Antibody variants against a salmonid Ig-like domain

A phenylalanine juts from a strand of the target, an Ig-like domain-containing protein from Salmoninae, and offers its ring to a binder. The binder here is an antibody Fv with a heavy and a light chain. Plausible as they may seem, all the structures and binding effects below are computed, and none is measured.

Target sequence: MAESRVHNQFKLTSKNYVEADVGEEVTLPCHLSPDTSAVATTIRWFKGTECIYLYKNGQVTERSGYKGRVSLITQELERGNVSLRLRDFRWSDTGFYICQVIHGEQKEEAAVGLRDREGKCSRTPVMFLNT

Starting antibody: VH: EVTLKESGPALVKPTQTLTLTCTFSGFSLDADNMGVGWIRQPPGKALEWLANILNPGFKQYNPSLKNRLTISKDTSKNQVVLTMTNMDPVDTATYYCARLDGPRFDVWGQGTMVTVSS VL: DIQMTQSPSSLSASVGDRVTITCLASEDVDNELAWYQQKPGKAPKLLIYAASNLQSGVPSRFSGSGSGTDYTLTISSLQPEDFATYYCQQVYLNPLTFGGGTKVEIK

Predicted starting complex, target first:
């Protein structure tokens, strides 16, 4: 069955940062505002300038270094939730991520930073930085 | 040692465009979670965030000023540039640039006072 | 926009006193809150990030606490060099917003 048309003027909302412990699953938030279906949109997630996840026409493409670790919540697309789940968080996953949603000529982007949860103990002892 | 320093005109006439340059050293904008932001403070008043530029080049603007602000970087010169159009006397303030390390403005420049008057 | 309301706007205290400053956010900021110290004529200096984490090089007499919408900066034993204005800032959502400041005067 055909999806209803995407709202012609939408924005993306997200948090500035999310945190995770190594090995944890983390959700990189991104939502269409107003809440409208994203099923008929093109959704890309970037780490820096590298596209790591593409959704278009119901098809998903994942970057090889992220295969099996990233996914959308496909049933949530109908409500405009285009958040990316990232499993098995690693130090190499830290940095800024860009959520991009395209429909027709409209392209919207939002950024979210992903960082190691600072908390119990330092992961980079000062002694390794003093040489 | 991480340092940032603001430069630009001390006096600007109403309607003119302000261009401020932040020159920094001791860090690279190419590092993960790294950014530079601009914040201003009118005399005797609270701080107001203006814009950020985040690695590798993503830009964020205060929506109340979005149509007036442009932020850019030149990583080869360790510089971030802010332009602000259509200056008005209410824009008189000290303008700071600061390093974003993750969500925190952890190192600030000394600030530069910009006065907008006829 | 998330409004940050600080109280008090100013206070006077003696060396050795325990000082508390509060910051109320208009909505939950999920501990994405920073505290800054600003001395006259100087740039702000980061004291606390993520509501309760002490920035490197900041004396341990400074601490931050709170959650949700209510946050507190505490100076456990006020020193002469703590004369300054203190600002909170939420970094949870754009635009990033600051509180109005709290001026701490030493008797």
């Amino acid at each position: 069955m055909a999806e209803s048309r995407v709202h012609n003027q939408f924005k993306l909302t997200s948090k500035n940062y999310v945190e995770a412990d190594v090995g944890e699953e983390v959700t990189l938030p991104c939502h269409l505002s107003p809440d409208t279906s994203a099923v008929a949109t093109t959704i890309r997630w970037f780490k820096g300038t590298e596209c790591i996840y593409l959704y278009k026409n119901g098809q998903v493409t994942e970057r090889s270094g992220y295969k099996g670790r990233v996914s959308l919540i496909t049933q949530e697309l109908e409500r405009g939730n285009v958040s990316l789940r990232l499993r098995d968080f690693r130090w190499s996953d830290t940095g800024f991520y860009i959520c991009q949603v395209i429909h027709g000529e409209q392209k919207e982007e939002a950024a979210v930073g992903l960082r190691d949860r600072e908390g119990k103990c330092s992961r980079t002892p000062v002694m390794f930085l003093n040489t | 040692e991480v340092t940032l320093k603001e430069s630009g005109p001390a006096l600007v006439k109403p309607t003119q465009t302000l261009t401020l340059t932040c020159t920094f050293s001791g860090f690279s904008l190419d590092a993960d979670n790294m950014g530079v932001g601009w914040i201003r403070q009118p005399p005797g008043k609270a701080l107001e965030w203006l814009a950020n530029i985040l690695n590798p080049g993503f830009k964020q603007y205060n929506p109340s000023l979005k149509n007036r602000l442009t932020i850019s970087k030149d990583t080869s010169k360790n510089q971030v540039v802010l332009t602000m159009t259509n200056m008005d006397p209410v824009d008189t303030a000290t303008y700071y640039c600061a390093r974003l390390d993750g969500p925190r403005f952890d190192v600030w420049g000394q600030g530069t006072m910009v006065t907008v008057s006829s | 926009d998330i409004q940050m309301t600080q109280s008090p706007s100013s206070l006077s205290a003696s060396v050795g006193d325990r000082v508390t400053i509060t910051c109320l956010a208009s909505e939950d900021v999920d501990n994405e809150l920073a505290w800054y110290q600003q001395k006259p004529g100087k740039a702000p200096k980061l004291l606390i990030y993520a509501a309760s984490n002490l920035q490197s090089g900041v004396p341990s007499r400074f601490s931050g606490s709170g959650s949700g919408t209510d946050y507190t900066l505490t100076i456990s034993s006020l020193q002469p060099e703590d004369f300054a204005t203190y600002y909170c800032q939420q970094v949870y959502l754009n635009p990033l917003t600051f509180g109005g400041g709290t001026k701490v005067e030493i008797k």

Numbering runs sequentially along each chain, not by an antibody scheme. Residues marked heavy or light are the binder's. Each variant is made from the current lead and compared with it.

Tighter or looser binding after heavy p.Asn33Leu, which replaces a CDR-H1 asparagine resting on target Gly95? Much tighter, by prediction, and this variant becomes the current lead. Leucine keeps that contact and also reaches target Phe96, Gly113 and Arg115. Its branched hydrocarbon probably suits a patch where two glycines leave room beside an aromatic ring.

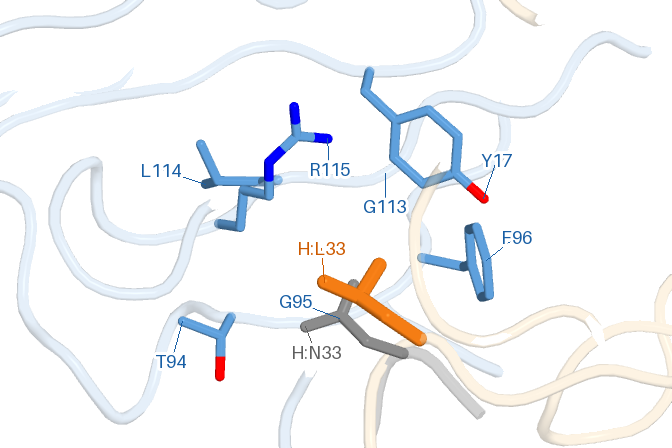
Heavy p.Asn33Leu, with the old side chain in gray, the new one in orange, and target residues including Gly95, Phe96, Gly113 and Arg115 in blue. These views use one predicted model apiece and draw its polar contacts as dashes; the text follows the consensus of the predictions, so the two can differ.

Does heavy p.Leu33Ser, which swaps out the leucine lying across those four target residues, make a weaker binder? Yes, far weaker in the prediction, so leucine stays. The antibody cannot be placed reliably on the target, leaving no new contacts to read. Serine is presumably too small and polar to cover this patch.

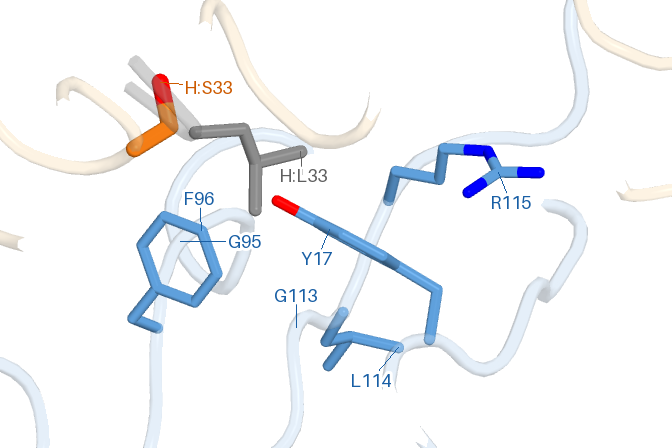
Heavy p.Leu33Ser, with target Gly95, Phe96, Gly113 and Arg115.

Is binding lower or higher after light p.Tyr92Asp, at a CDR-L3 tyrosine that leans on target Lys15 and shares a backbone hydrogen bond with target Asn16? Predicted binding is higher, and the swap is kept. Aspartate preserves the backbone bond and forms a salt bridge with the lysine, which seems better served by an opposite charge than by a ring.

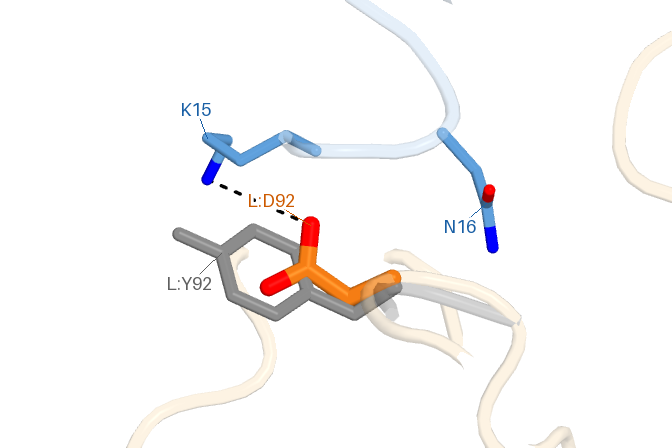
Light p.Tyr92Asp, with target Lys15 and Asn16.

Heavy Gly102, in CDR-H3, hydrogen-bonds through its backbone to target Tyr17. Is the effect of heavy p.Gly102Asn on affinity positive, negative or null? Positive, as computed, and the swap joins the current lead. Asparagine bonds instead to the backbone of target Asn16 and touches target Phe96. Heavy Asn55 and Pro56 also meet that ring, and heavy Asp101 gains a salt bridge to target Arg115. Heavy Pro56 leaves target Thr49, heavy Pro103 leaves target Arg115, and light Glu32 no longer lies near the like charge of target Glu19. The gain may reflect this wider settling as well as the new amide.

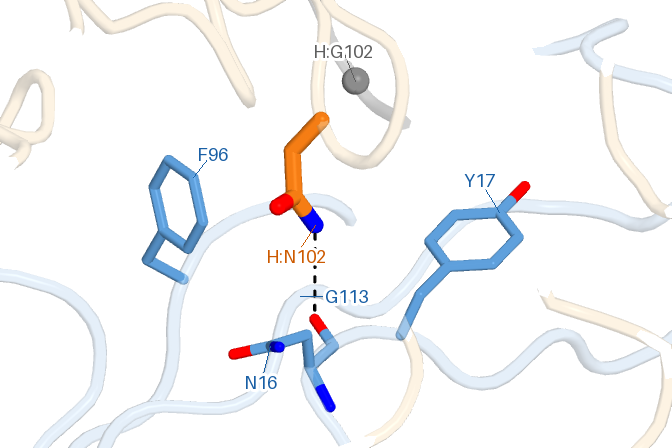
Heavy p.Gly102Asn, with target Asn16, Tyr17 and Phe96.

Heavy Phe58, in CDR-H2, lies across target Ile98, Glu109, Ala110 and Ala111. Does heavy p.Phe58Leu give a worse binder than the current lead? Yes, it is predicted to bind far worse and is dropped. No dependable bound arrangement emerges. Leucine is hydrophobic too, so the ring's breadth and flatness may be what these strands require.

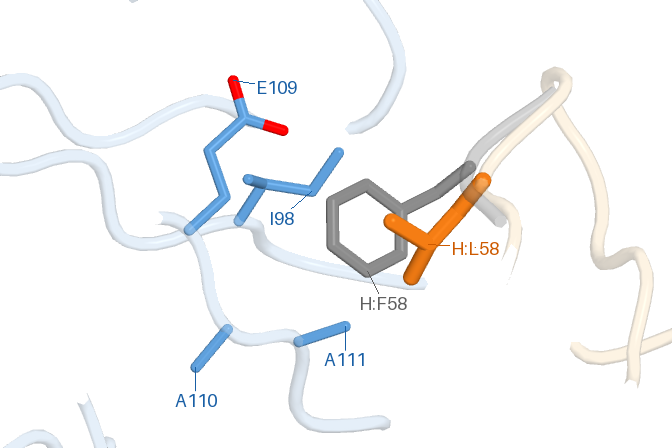
Heavy p.Phe58Leu, with target Ile98, Glu109, Ala110 and Ala111.

Tighter or looser after heavy p.Asp32Ile, where the CDR-H1 aspartate touches target Thr94? Modelled binding is much looser, and aspartate stays. Isoleucine still touches the threonine, but heavy Asn55 and Pro56 come away from target Phe96. A side chain branched close to the backbone may disturb how the neighboring loops sit.

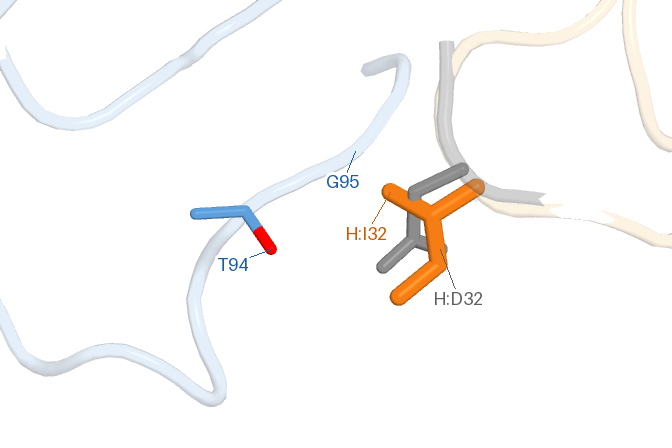
Heavy p.Asp32Ile, with target Thr94 and Gly95.

Does light p.Leu96Asn, at a CDR-L3 leucine that only grazes target Asn16, weaken the binder? No, predicted binding is about unchanged, and the current lead stands. The new asparagine is just as marginal to the interface, which may explain the tolerance. Light Asp92 loses its backbone bond to target Asn16 without evident cost.

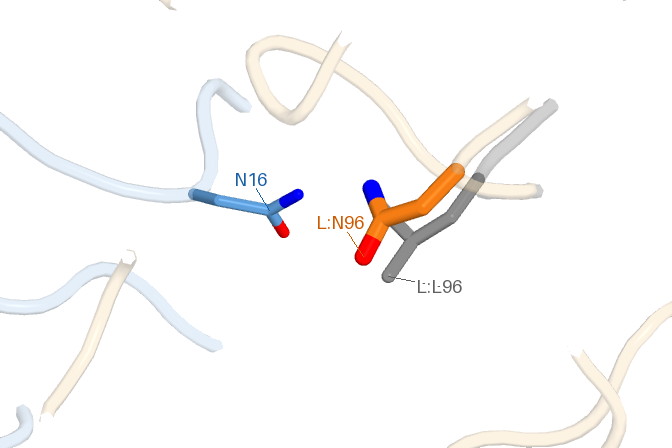
Light p.Leu96Asn, with target Asn16.

Is binding lower or higher after heavy p.Phe58Tyr, which adds a hydroxyl to the ring covering target Ile98 and Glu109 through Ala111? Lower, by prediction, so phenylalanine remains. Tyrosine hydrogen-bonds to the backbone of target Gly48 and keeps only Ile98 of its former partners. Accommodating the hydroxyl seems to cost more packing than the bond repays.

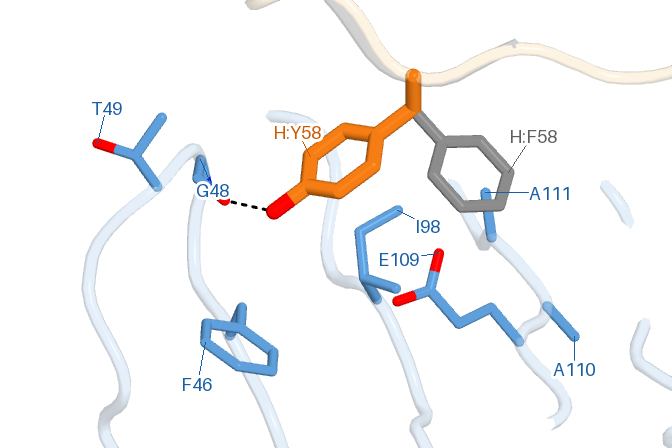
Heavy p.Phe58Tyr, with target Gly48, Ile98, Glu109, Ala110 and Ala111.

Light Glu32, in CDR-L1, just brushes target Tyr17. Is the effect of light p.Glu32Met on affinity positive, negative or null? The computed effect is essentially null, and the swap is not kept. Methionine settles against the tyrosine, but fuller contact here apparently adds little.

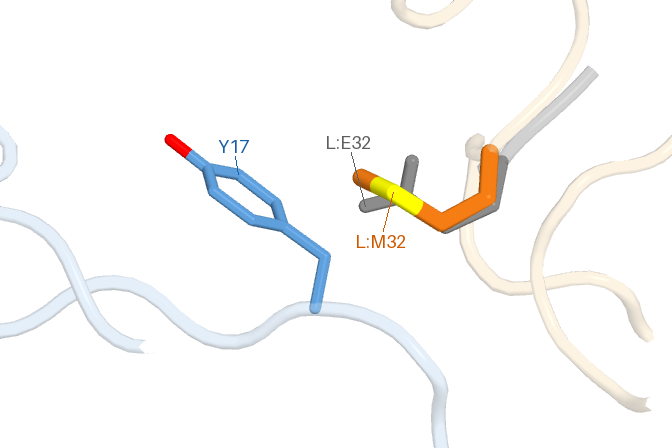
Light p.Glu32Met, with target Tyr17.

Does the antibody bind worse than the current lead after light p.Leu93Asp, which replaces a CDR-L3 leucine lying against target Lys15? Yes, it is expected to bind far worse, and leucine stays. Aspartate makes no salt bridge to the lysine and only skims target Ser14 and Asn16. Heavy Asp32 loses target Thr94, and light Asp92 its backbone bond to target Asn16. This position probably serves the lysine's hydrocarbon stem, while light Asp30 and Asp92 already answer its charge.

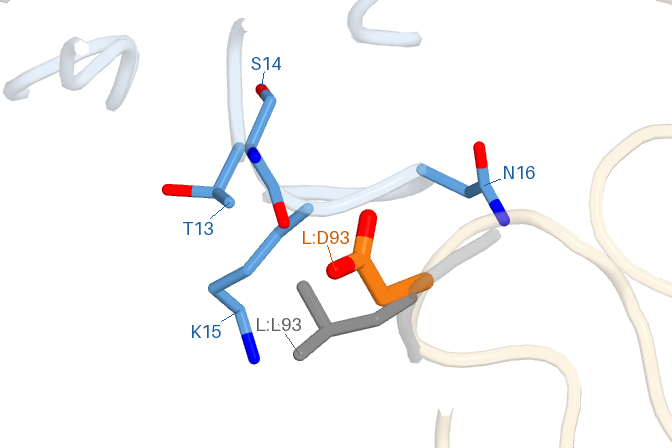
Light p.Leu93Asp, with target Ser14, Lys15 and Asn16.

Tighter or looser after heavy p.Asn102Leu, replacing the asparagine that bonds to the backbone of target Asn16 and touches target Phe96? Looser, as modelled, so the current lead is unchanged. Leucine rests on target Tyr17 and Phe96, and its backbone bonds to target Arg115. Heavy Pro56 trades target Phe96 for Thr49, and light Asp92 loses its backbone bond. Nonpolar bulk of similar size appears not to make up for the amide's hydrogen bond.

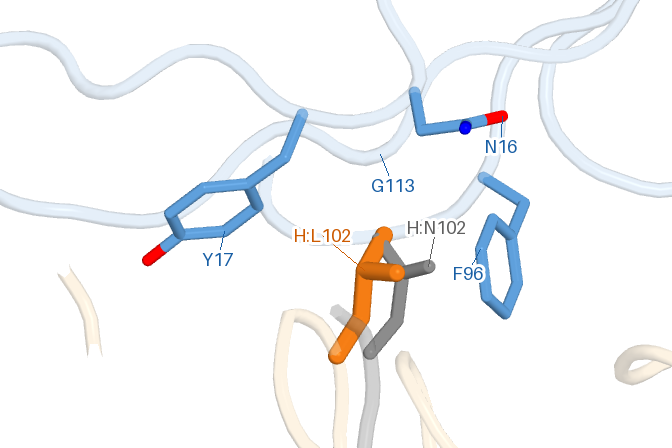
Heavy p.Asn102Leu, with target Asn16, Tyr17 and Phe96.

Does heavy p.Pro103Phe, at a CDR-H3 proline set against target Tyr17, make a weaker binder? Yes, predicted binding is far weaker, and proline is retained. Phenylalanine touches target Asn16, Tyr17 and Phe96 and bonds through its backbone to that tyrosine, but the antibody shifts on the target. Some contacts form elsewhere, while heavy Asn55 and Pro56 lose target Phe96 and heavy Asp32 loses target Thr94. The compact, rigid proline probably holds a loop shape that lets the rest fit.

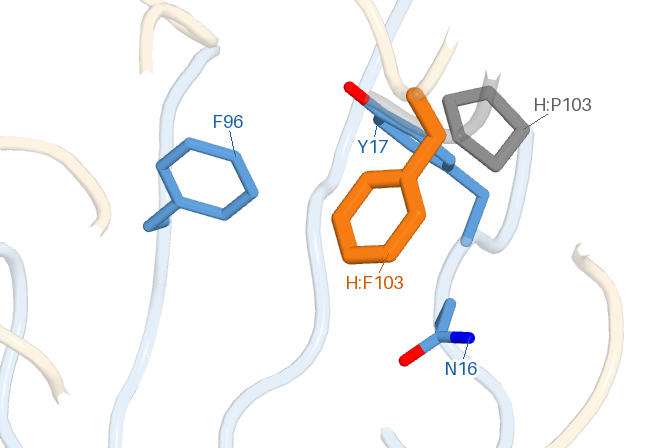
Heavy p.Pro103Phe, with target Asn16, Tyr17 and Phe96.

Is binding lower or higher after heavy p.Asn102Asp, which puts an acid in place of the amide contacting target Asn16 and Phe96? Computed binding is lower, and asparagine stays. Aspartate keeps the ring contact but loses the hydrogen bond, plausibly because a carboxylate has no hydrogen to donate to a backbone carbonyl. Among other changes, heavy Asn55 and Pro56 part from target Phe96, and light Asp92 loses its backbone bond.

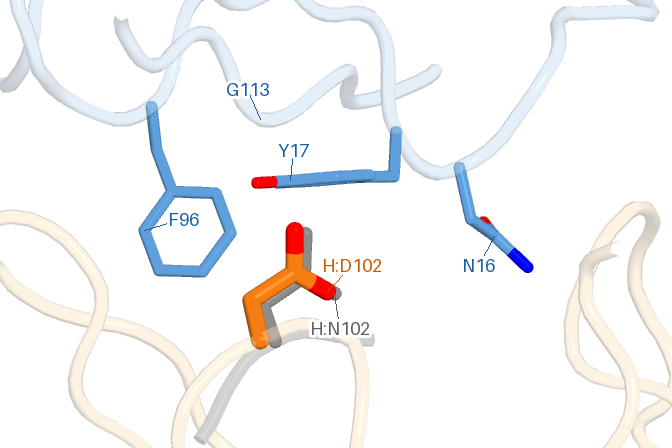
Heavy p.Asn102Asp, with target Asn16, Tyr17 and Phe96.

Heavy Pro56, in CDR-H2, touches target Gly48 and Phe96. Is the effect of heavy p.Pro56Val on affinity positive, negative or null? Positive, by prediction, and this variant becomes the current lead. Valine touches the same two residues, so the contacts do not explain the gain. A less constrained backbone is one possibility.

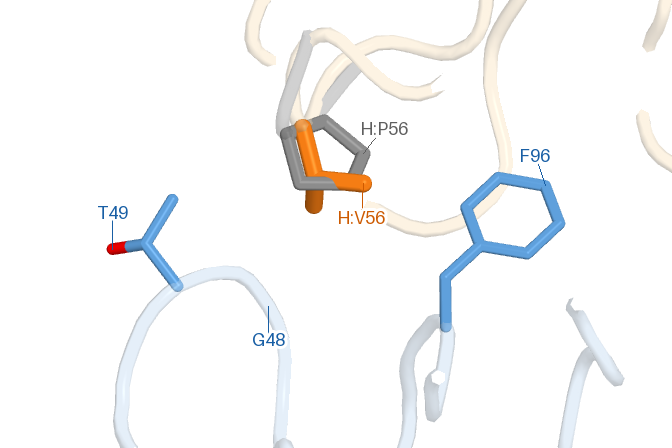
Heavy p.Pro56Val, with target Gly48, Thr49 and Phe96.

Does heavy p.Leu54Phe, enlarging a CDR-H2 leucine that sits on target Phe96, give a worse binder than the current lead? Yes, it is predicted to bind far worse and is set aside. The new ring still meets target Phe96, as heavy Phe58 now does, but heavy Asn55 and Asn102 lose it, and light Leu93 leaves target Lys15. The extra bulk likely crowds out its neighbors.

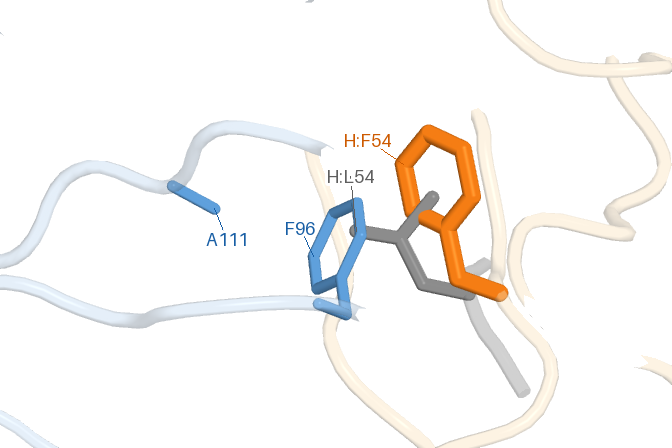
Heavy p.Leu54Phe, with target Phe96 and Ala111.

The best design overall carries heavy p.Asn33Leu + heavy p.Pro56Val + heavy p.Gly102Asn + light p.Tyr92Asp. It is predicted to bind far better than the starting antibody, and its interface is modelled with confidence.

Final antibody: VH: EVTLKESGPALVKPTQTLTLTCTFSGFSLDADLMGVGWIRQPPGKALEWLANILNVGFKQYNPSLKNRLTISKDTSKNQVVLTMTNMDPVDTATYYCARLDNPRFDVWGQGTMVTVSS VL: DIQMTQSPSSLSASVGDRVTITCLASEDVDNELAWYQQKPGKAPKLLIYAASNLQSGVPSRFSGSGSGTDYTLTISSLQPEDFATYYCQQVDLNPLTFGGGTKVEIK

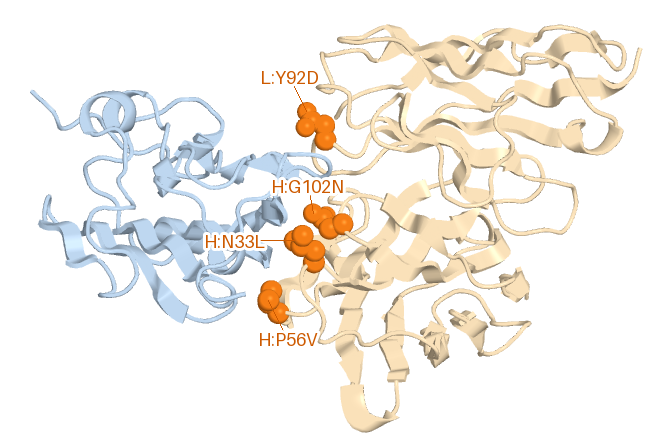
The whole final complex, with the target in pale blue, the binder in pale orange, and the side chains that differ from the start as orange spheres.

The predictions favor a binder that surrounds target Phe96 with moderately sized aliphatic side chains: leucine at heavy 33 and 54, and valine at heavy 56. Heavy 102 does best with asparagine, which touches the same ring while bonding to the backbone of target Asn16. Heavy 58 favors phenylalanine over the strands carrying target Ile98 and Ala111, and heavy 103 favors proline against target Tyr17.

At the target's Lys15 and Asn16 loop, the favored design offers the lysine acids at light 30 and 92 and a leucine at light 93, while light Val91 and Asn94 hydrogen-bond to the asparagine. Heavy Asp101 pairs with target Arg115, though the like charge of heavy Arg104 sits nearby, and neither heavy position is varied here.

The predictions argue against small polar residues at heavy 33, isoleucine in place of heavy Asp32, bulky rings at heavy 54 or 103, leucine or tyrosine at heavy 58, leucine or aspartate at heavy 102, and an acid at light 93. They also warn against adding contacts at one position when the price is the packing around target Phe96.